The target is a DUF306 domain-containing protein from Bacteroidota.

Target sequence: MINRFLLIFALVTFFCCQKEDFQNNLAETILGNWNIEEGGNFFFEKDSFSASLGCNTFFGEIKITDETINFYLIASTKIGCNDQLRQLEEQFVLLLENSTLIFNIDENLAKLYNSERELIFTLYRK

Starting nanobody, numbered sequentially along the chain: QVQLVESGGGLVQAGGSLTLSCVASGRTFNIDFMGWFRQAPGKEREFVAAIAVIDGSTNYADSVKGRFTISRDDAKNTVYLQMNSLKPEETAVYYCAAVVKDDDDDGYDFQLYWGQGTQVTVSS

Computed backbone of the complex, before any changes:
């Protein structure tokens, strides 16, 4: 059974915290290894990312500004996948090829949204 | 842990060629990619080339396509960057990088390792 336990705790904290300059440290909060709720992993470093949905590994550059992360996909492995993973990877490539997401982090939970405020990823810190 | 050691940097005239090498040592069996980045003075570090270990696929920055070739010697855990027709704007510190993917109980842990860098200077 796939459960949608998407908690919106990040929205509740939206009003409370500002801030001398926690904005300078927000970019560092996304760094590290994360599990993707539907399966797979992200790894964010200062200017690069790696990811897998269970088949190929994807690698690229990122630029983090405030609560925004810009993705520039560079490379992937090219091994064969089952049809379901192949379709997921095709959508993943389109999403990350050259895109901007907005992230919101509450401790070990990250939510990444597109510019239309649609939720794209829910990540759990490893 | 993975350690990366670059060699082959130096001074070369514009239009010339240079080969960079990077040897990986340590726990190298989990490396998914090896590649090269560069950082010119006053600029951010930028991608140059990468090679996937499992299938040998390569990727290049647009600015170097057709002039640079990345290759790997699997037996030596070594990647090479052959740089031909070098331009003065390619003067930079070149860094070797490796993406490591460790399989664990709940998916994958990734890590990114960097070498110390090797200076390439292209004189006009």

All structures and binding effects here are model predictions, and experiments might show otherwise.

## Design 1: F110W

With F110W introduced in CDR3, the binder's predicted affinity falls. F110 lies against target F43, S50, A51 and T57 and makes a backbone hydrogen bond to target N33. Tryptophan keeps these contacts and reaches N41 and S52, but binder K101 loses its hydrogen bond to target T57. The larger ring may disturb the surrounding loop, and it is not kept.

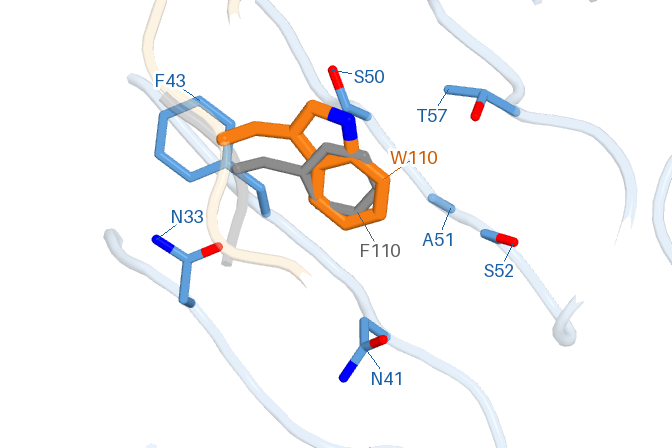
F110W near target F43, S50, A51 and T57, with the old side chain gray, the new one orange and target residues blue. In every panel, a dashed line is a polar contact in that particular model; some don't hold up in repeat predictions, and the text doesn't count them.

## Design 2: D32T

The CDR1 substitution D32T greatly weakens predicted binding. D32 rests against target T57 and hydrogen-bonds to it. With the shorter, uncharged threonine, the binder cannot be placed reliably on the target, so there are no new contacts to explain the drop. D32 stays.

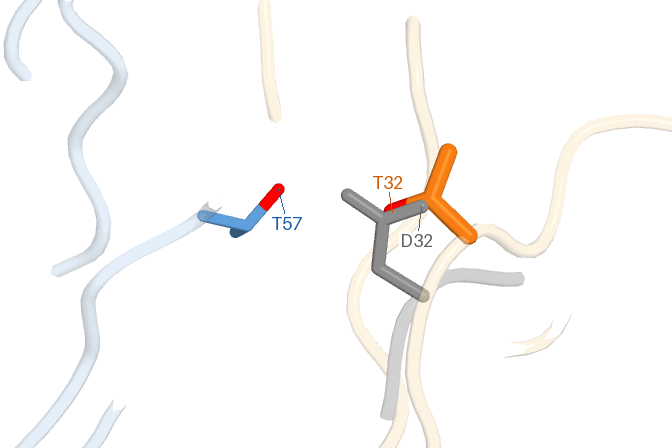
D32T with target T57.

## Design 3: L112H

When L112H is introduced into CDR3 of the running best, predicted binding improves. Leucine contacts only target E45. Histidine lies against target F43, E45, S48, F49 and F59 and hydrogen-bonds to E45, S48 and S50. A ring that can both donate and accept hydrogen bonds appears to suit this mixed aromatic and polar surface. L112H is carried forward.

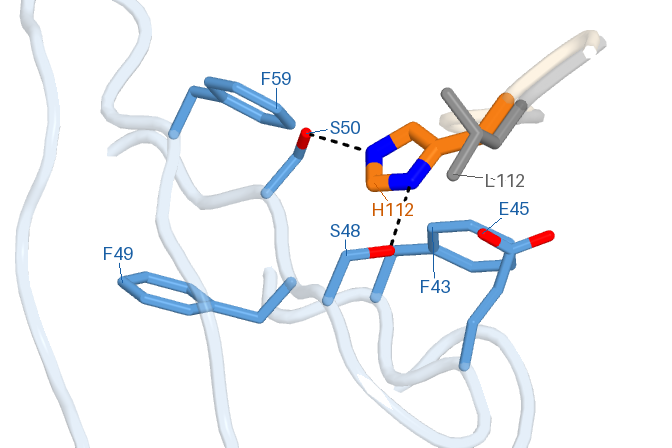
L112H among target F43, E45, S48, F49, S50 and F59.

## Design 4: Q111F

With Q111F introduced in CDR3, predicted affinity falls sharply. Q111 only grazes target F43, and the phenylalanine variant yields no dependable complex. A rigid, bulky ring may fit poorly between binder F110 and H112, though no contacts confirm this. Q111 is retained.

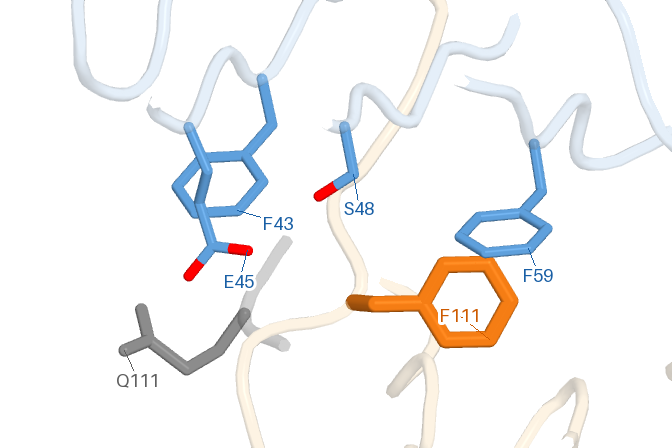
Q111F laid onto the earlier design's pose, with target F43, E45, S48 and F59.

## Design 5: F33A

The CDR1 substitution F33A weakens predicted binding. F33 covers target T57, F59, A75, S76 and T77, whereas alanine just brushes T77. Framework contacts also shift: binder R45 trades its salt bridge with target D47 for one with E61, and binder F47 loses its backbone hydrogen bond to E61. A methyl group probably leaves this patch underfilled, and the substitution is dropped.

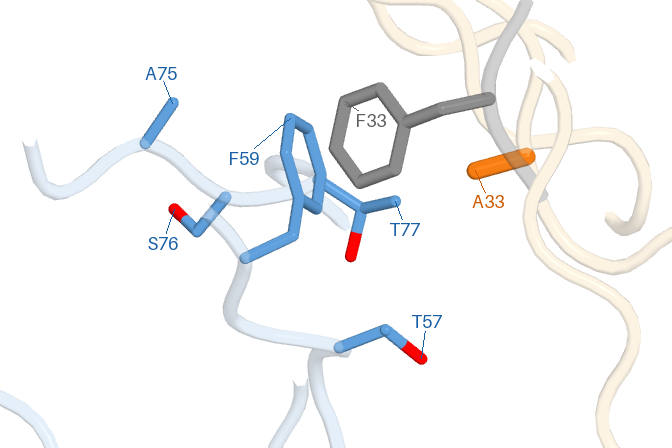
F33A with target T57, F59, A75, S76 and T77.

## Design 6: D32Y

When D32Y is introduced into the running best, predicted binding holds steady. Tyrosine gives up the hydrogen bond to target T57 and only skims T57 and T77, while binder F37 and F110 gain contacts with target I74 and N41, respectively. The lost bond is apparently dispensable, so its loss alone is unlikely to explain D32T. The running best is unchanged.

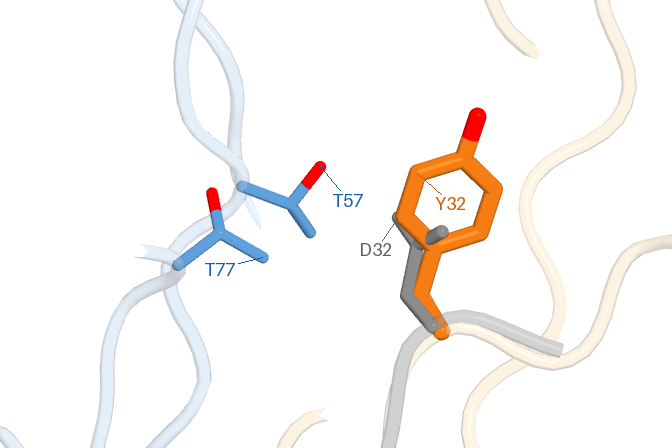
D32Y with target T57 and T77.

## Design 7: A52I

With A52I introduced in CDR2, predicted affinity rises. Alanine hardly reaches target T77, while isoleucine settles against it. Binder I54 loses contact with target T77 and I79, and binder D32 no longer rests against target T57. The branched hydrocarbon plausibly fills the space beside T77 well enough to outweigh these losses. A52I is carried forward.

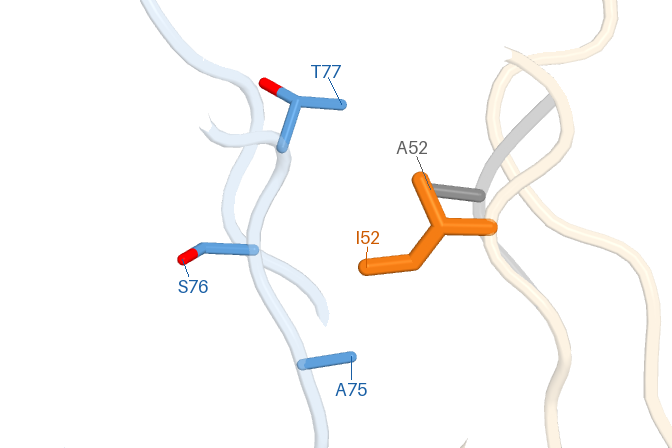
A52I near target A75, S76 and T77.

## Design 8: K101R

The CDR3 substitution K101R leaves predicted binding about as it is. Arginine preserves the positive charge but replaces lysine's hydrogen bond to target T57 with a glancing contact. Binder D32 regains its packing against T57, and binder D109 gains packing against target K126, which may compensate. K101 stays.

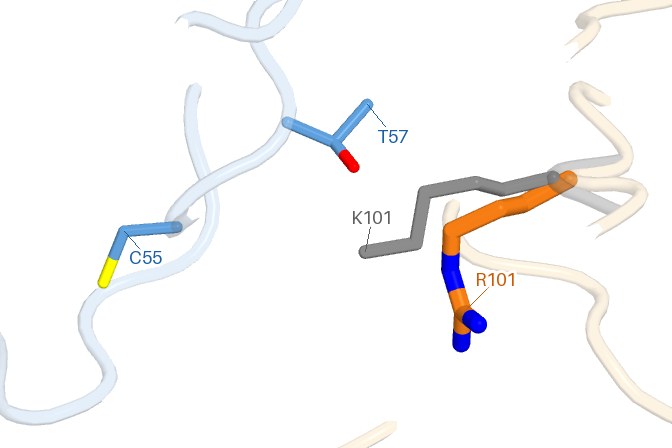
K101R near target C55 and T57.

## Design 9: F33I, Y108S and F110V

When F33I in CDR1 and Y108S and F110V in CDR3 enter the running best together, predicted binding improves. I33 keeps target F59, A75 and S76 but releases T57 and T77. S108 makes a backbone hydrogen bond to target S52, replacing those of Y108 to N41 and K126. V110 loses target F43, retains S50, A51, S52 and T57, and moves its backbone hydrogen bond from N33 to N41.

Binder D32 and V99 now lie against target T57, although K101 loses its hydrogen bond there. Smaller side chains may let the loops seat better, but no single substitution can be credited. All three are carried forward.

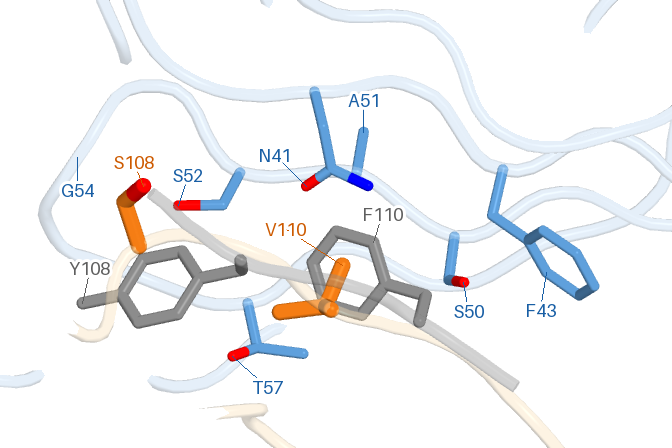
F110V and Y108S near target N41, F43, S50, A51, S52, G54 and T57.

## Design 10: D32E, Q111N and H112L

With D32E, Q111N and H112L introduced, predicted affinity falls steeply. E32 keeps the hydrogen bond to target T57, while the shorter N111 loosens contact with target F43. L112 covers the same surface as histidine but cannot form its hydrogen bonds to target E45, S48 and S50. Their loss is a likely contributor, consistent with design 3, though the other substitutions may share responsibility. None is kept.

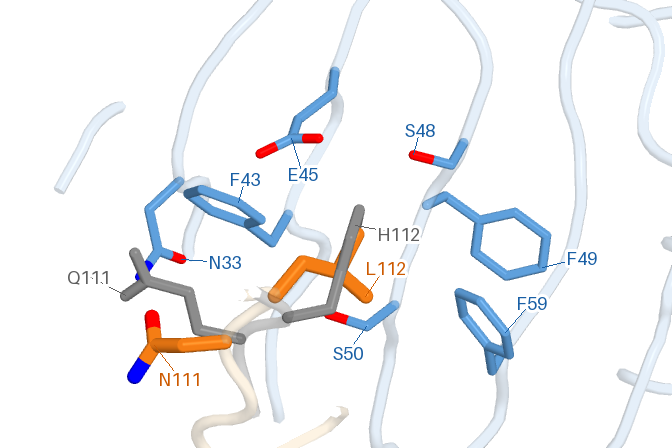
H112L and Q111N near target N33, F43, E45, S48, S50 and F59.

## Design 11: I52Q, I54Y and H112Q

The CDR2 substitutions I52Q and I54Y, combined with H112Q in CDR3, weaken predicted binding. Q52 exchanges packing against target S76 and T77 for a hydrogen bond to the S76 backbone. I54 has only fleeting contact with target I79, and Y54 finds no lasting partner. Q112 still hydrogen-bonds to target S48 and S50 and adds the F49 backbone, but loses E45 and F59. Polar contacts may not make up for the lost packing, although the effects cannot be separated. The running best stands.

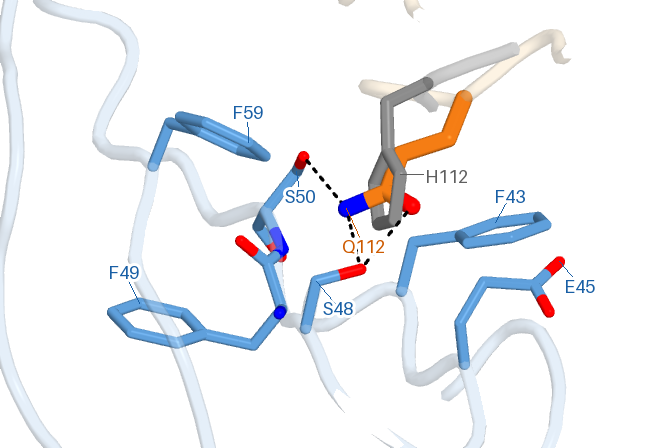
H112Q among target F43, E45, S48, F49, S50 and F59.

## Design 12: K101R

When K101R is introduced into the current running best, predicted binding holds steady. Lysine now hydrogen-bonds to the backbone of target C55, whereas arginine merely grazes T57. As in design 8, the lysine's hydrogen bond seems to contribute little. K101 remains.

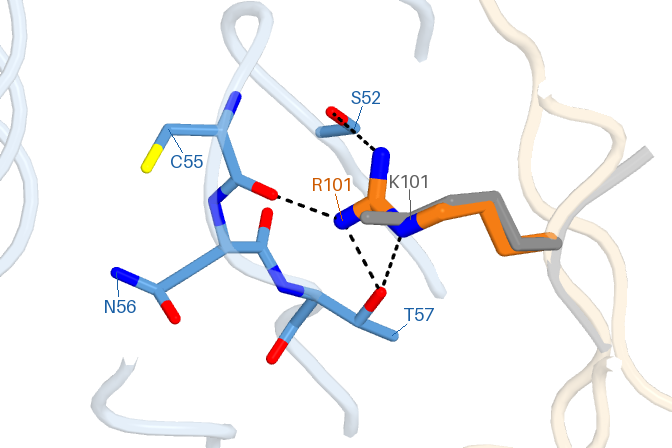
K101R near target S52, C55, N56 and T57.

## Design 13: N59D

With N59D introduced in CDR2, predicted affinity is about the same. N59 hydrogen-bonds to the backbone of target I74, while aspartate, which lacks the amide donor, makes only slight contact. Binder A97 gains target F59, and binder I52 loses target S76. The bond to I74 appears expendable, and the substitution is not adopted.

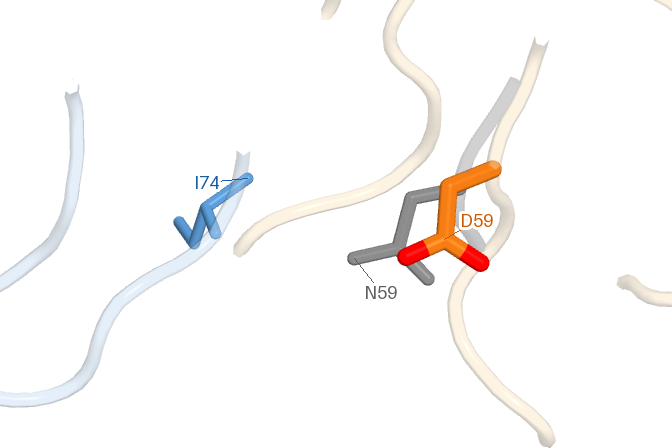
N59D with target I74.

## Design 14: D109G

The CDR3 substitution D109G leaves predicted binding essentially unchanged. D109 lies against target N41 and K126 and forms a salt bridge with K126. Glycine retains only a faint contact with N41. The salt bridge may be worth little because water competes for both charges. D109 stays.

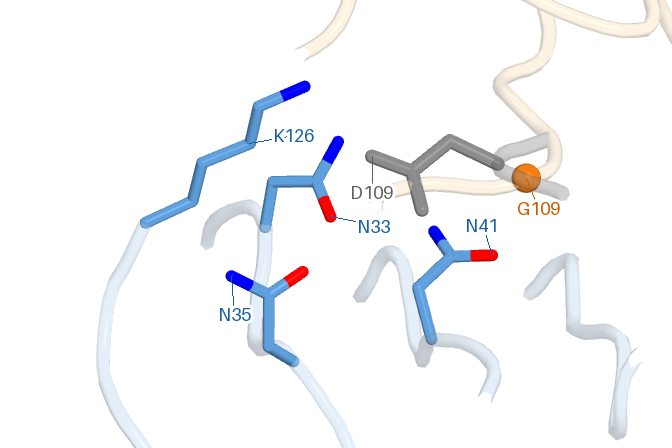
D109G near target N33, N35, N41 and K126.

## Design 15: D109I

When D109I is introduced into the running best, predicted binding holds steady. Isoleucine keeps the packing against target N41 and K126 without the salt bridge. It fares about as well as glycine, suggesting that nonpolar bulk earns little here. The running best is unchanged.

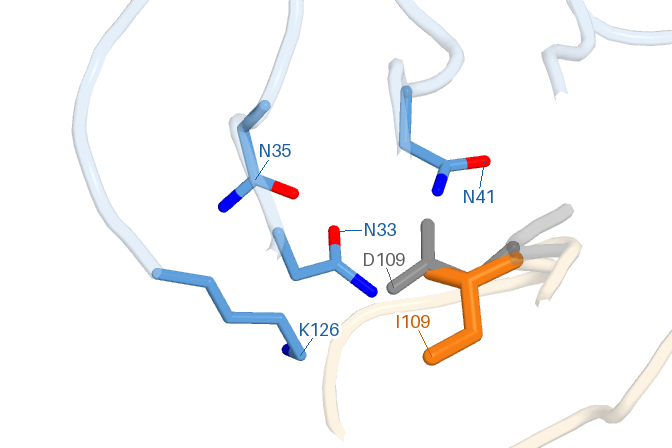
D109I near target N33, N35, N41 and K126.

## Design 16: V99F, D105G and V110A

With V99F, D105G and V110A introduced in CDR3, predicted affinity falls sharply. F99 keeps target F59 but loses T57, and neither residue at binder position 105 engages the target consistently. A110 gives up target S50, A51, S52 and T57 for F43, and its backbone hydrogen bond returns from N41 to N33. Binder I33 also loses target A75 and S76. The loss of packing around T57 may unseat the loops, but no substitution is isolated. All three are dropped.

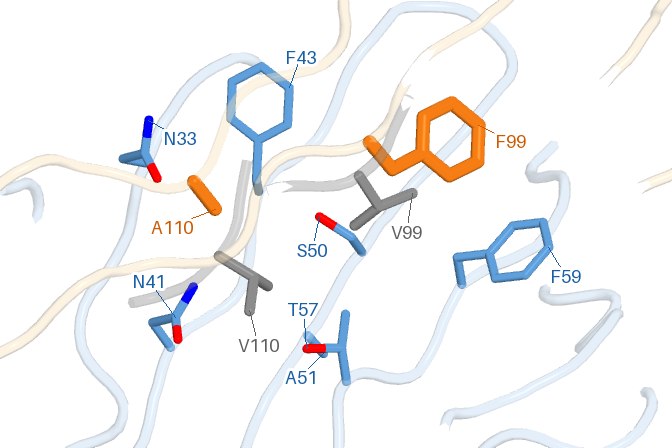
V110A and V99F near target N41, F43, S50, A51, T57 and F59.

## Design 17: D109T

The CDR3 substitution D109T leaves predicted binding about as it is. Threonine stays against target N41 and replaces the salt bridge to K126 with a hydrogen bond. Charged, polar, nonpolar and absent side chains thus perform alike here, and D109 is retained.

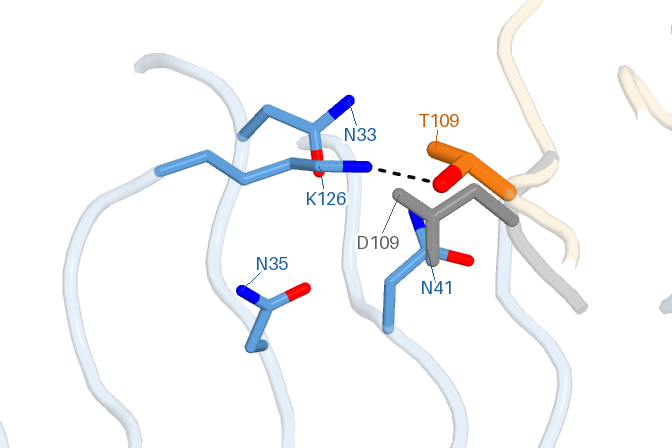
D109T near target N33, N35, N41 and K126.

## What the predictions favor

The best design overall carries F33I, A52I, Y108S, F110V and H112 in place of L112. It is predicted to bind far better than the starting nanobody, with a confidently modelled interface.

Final sequence: QVQLVESGGGLVQAGGSLTLSCVASGRTFNIDIMGWFRQAPGKEREFVAAIIVIDGSTNYADSVKGRFTISRDDAKNTVYLQMNSLKPEETAVYYCAAVVKDDDDDGSDVQHYWGQGTQVTVSS

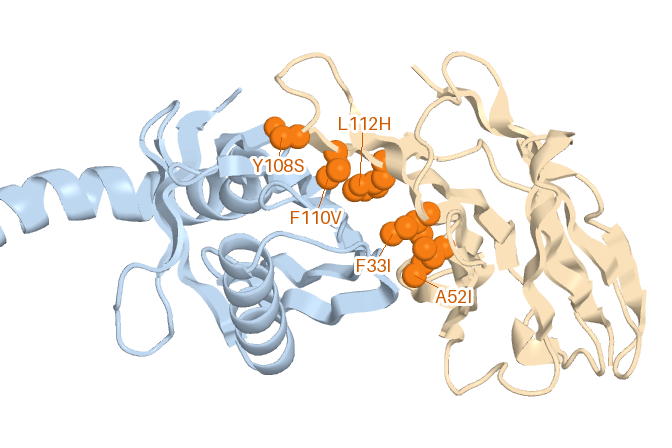
The final complex, with the target pale blue, the binder pale orange and side chains that differ from the start as orange spheres.

The predictions favor histidine at binder position 112, where it combines packing against target F43, F49 and F59 with hydrogen bonds to E45, S48 and S50. They also favor medium-sized, branched nonpolar side chains: I52 against target S76 and T77, I33 against F59, A75 and S76, V110 against S50, A51, S52 and T57, and V99 against T57 and F59. Of these, only I52 is tested alone, and the support for I33, V110 and the small, polar S108 is collective. Framework residues F37, R45, F47 and W114 complete the interface but are never varied.

Binder position 109 tolerates varied chemistry, and the side-chain hydrogen bonds of binder N59 and K101 appear optional. The substitutions to avoid are alanine at 33, tryptophan at 110, phenylalanine at 111 and threonine at 32, although tyrosine is tolerated at 32. Every design that replaces H112 or reduces 110 to alanine also has weaker predicted binding, though each carries other substitutions as well.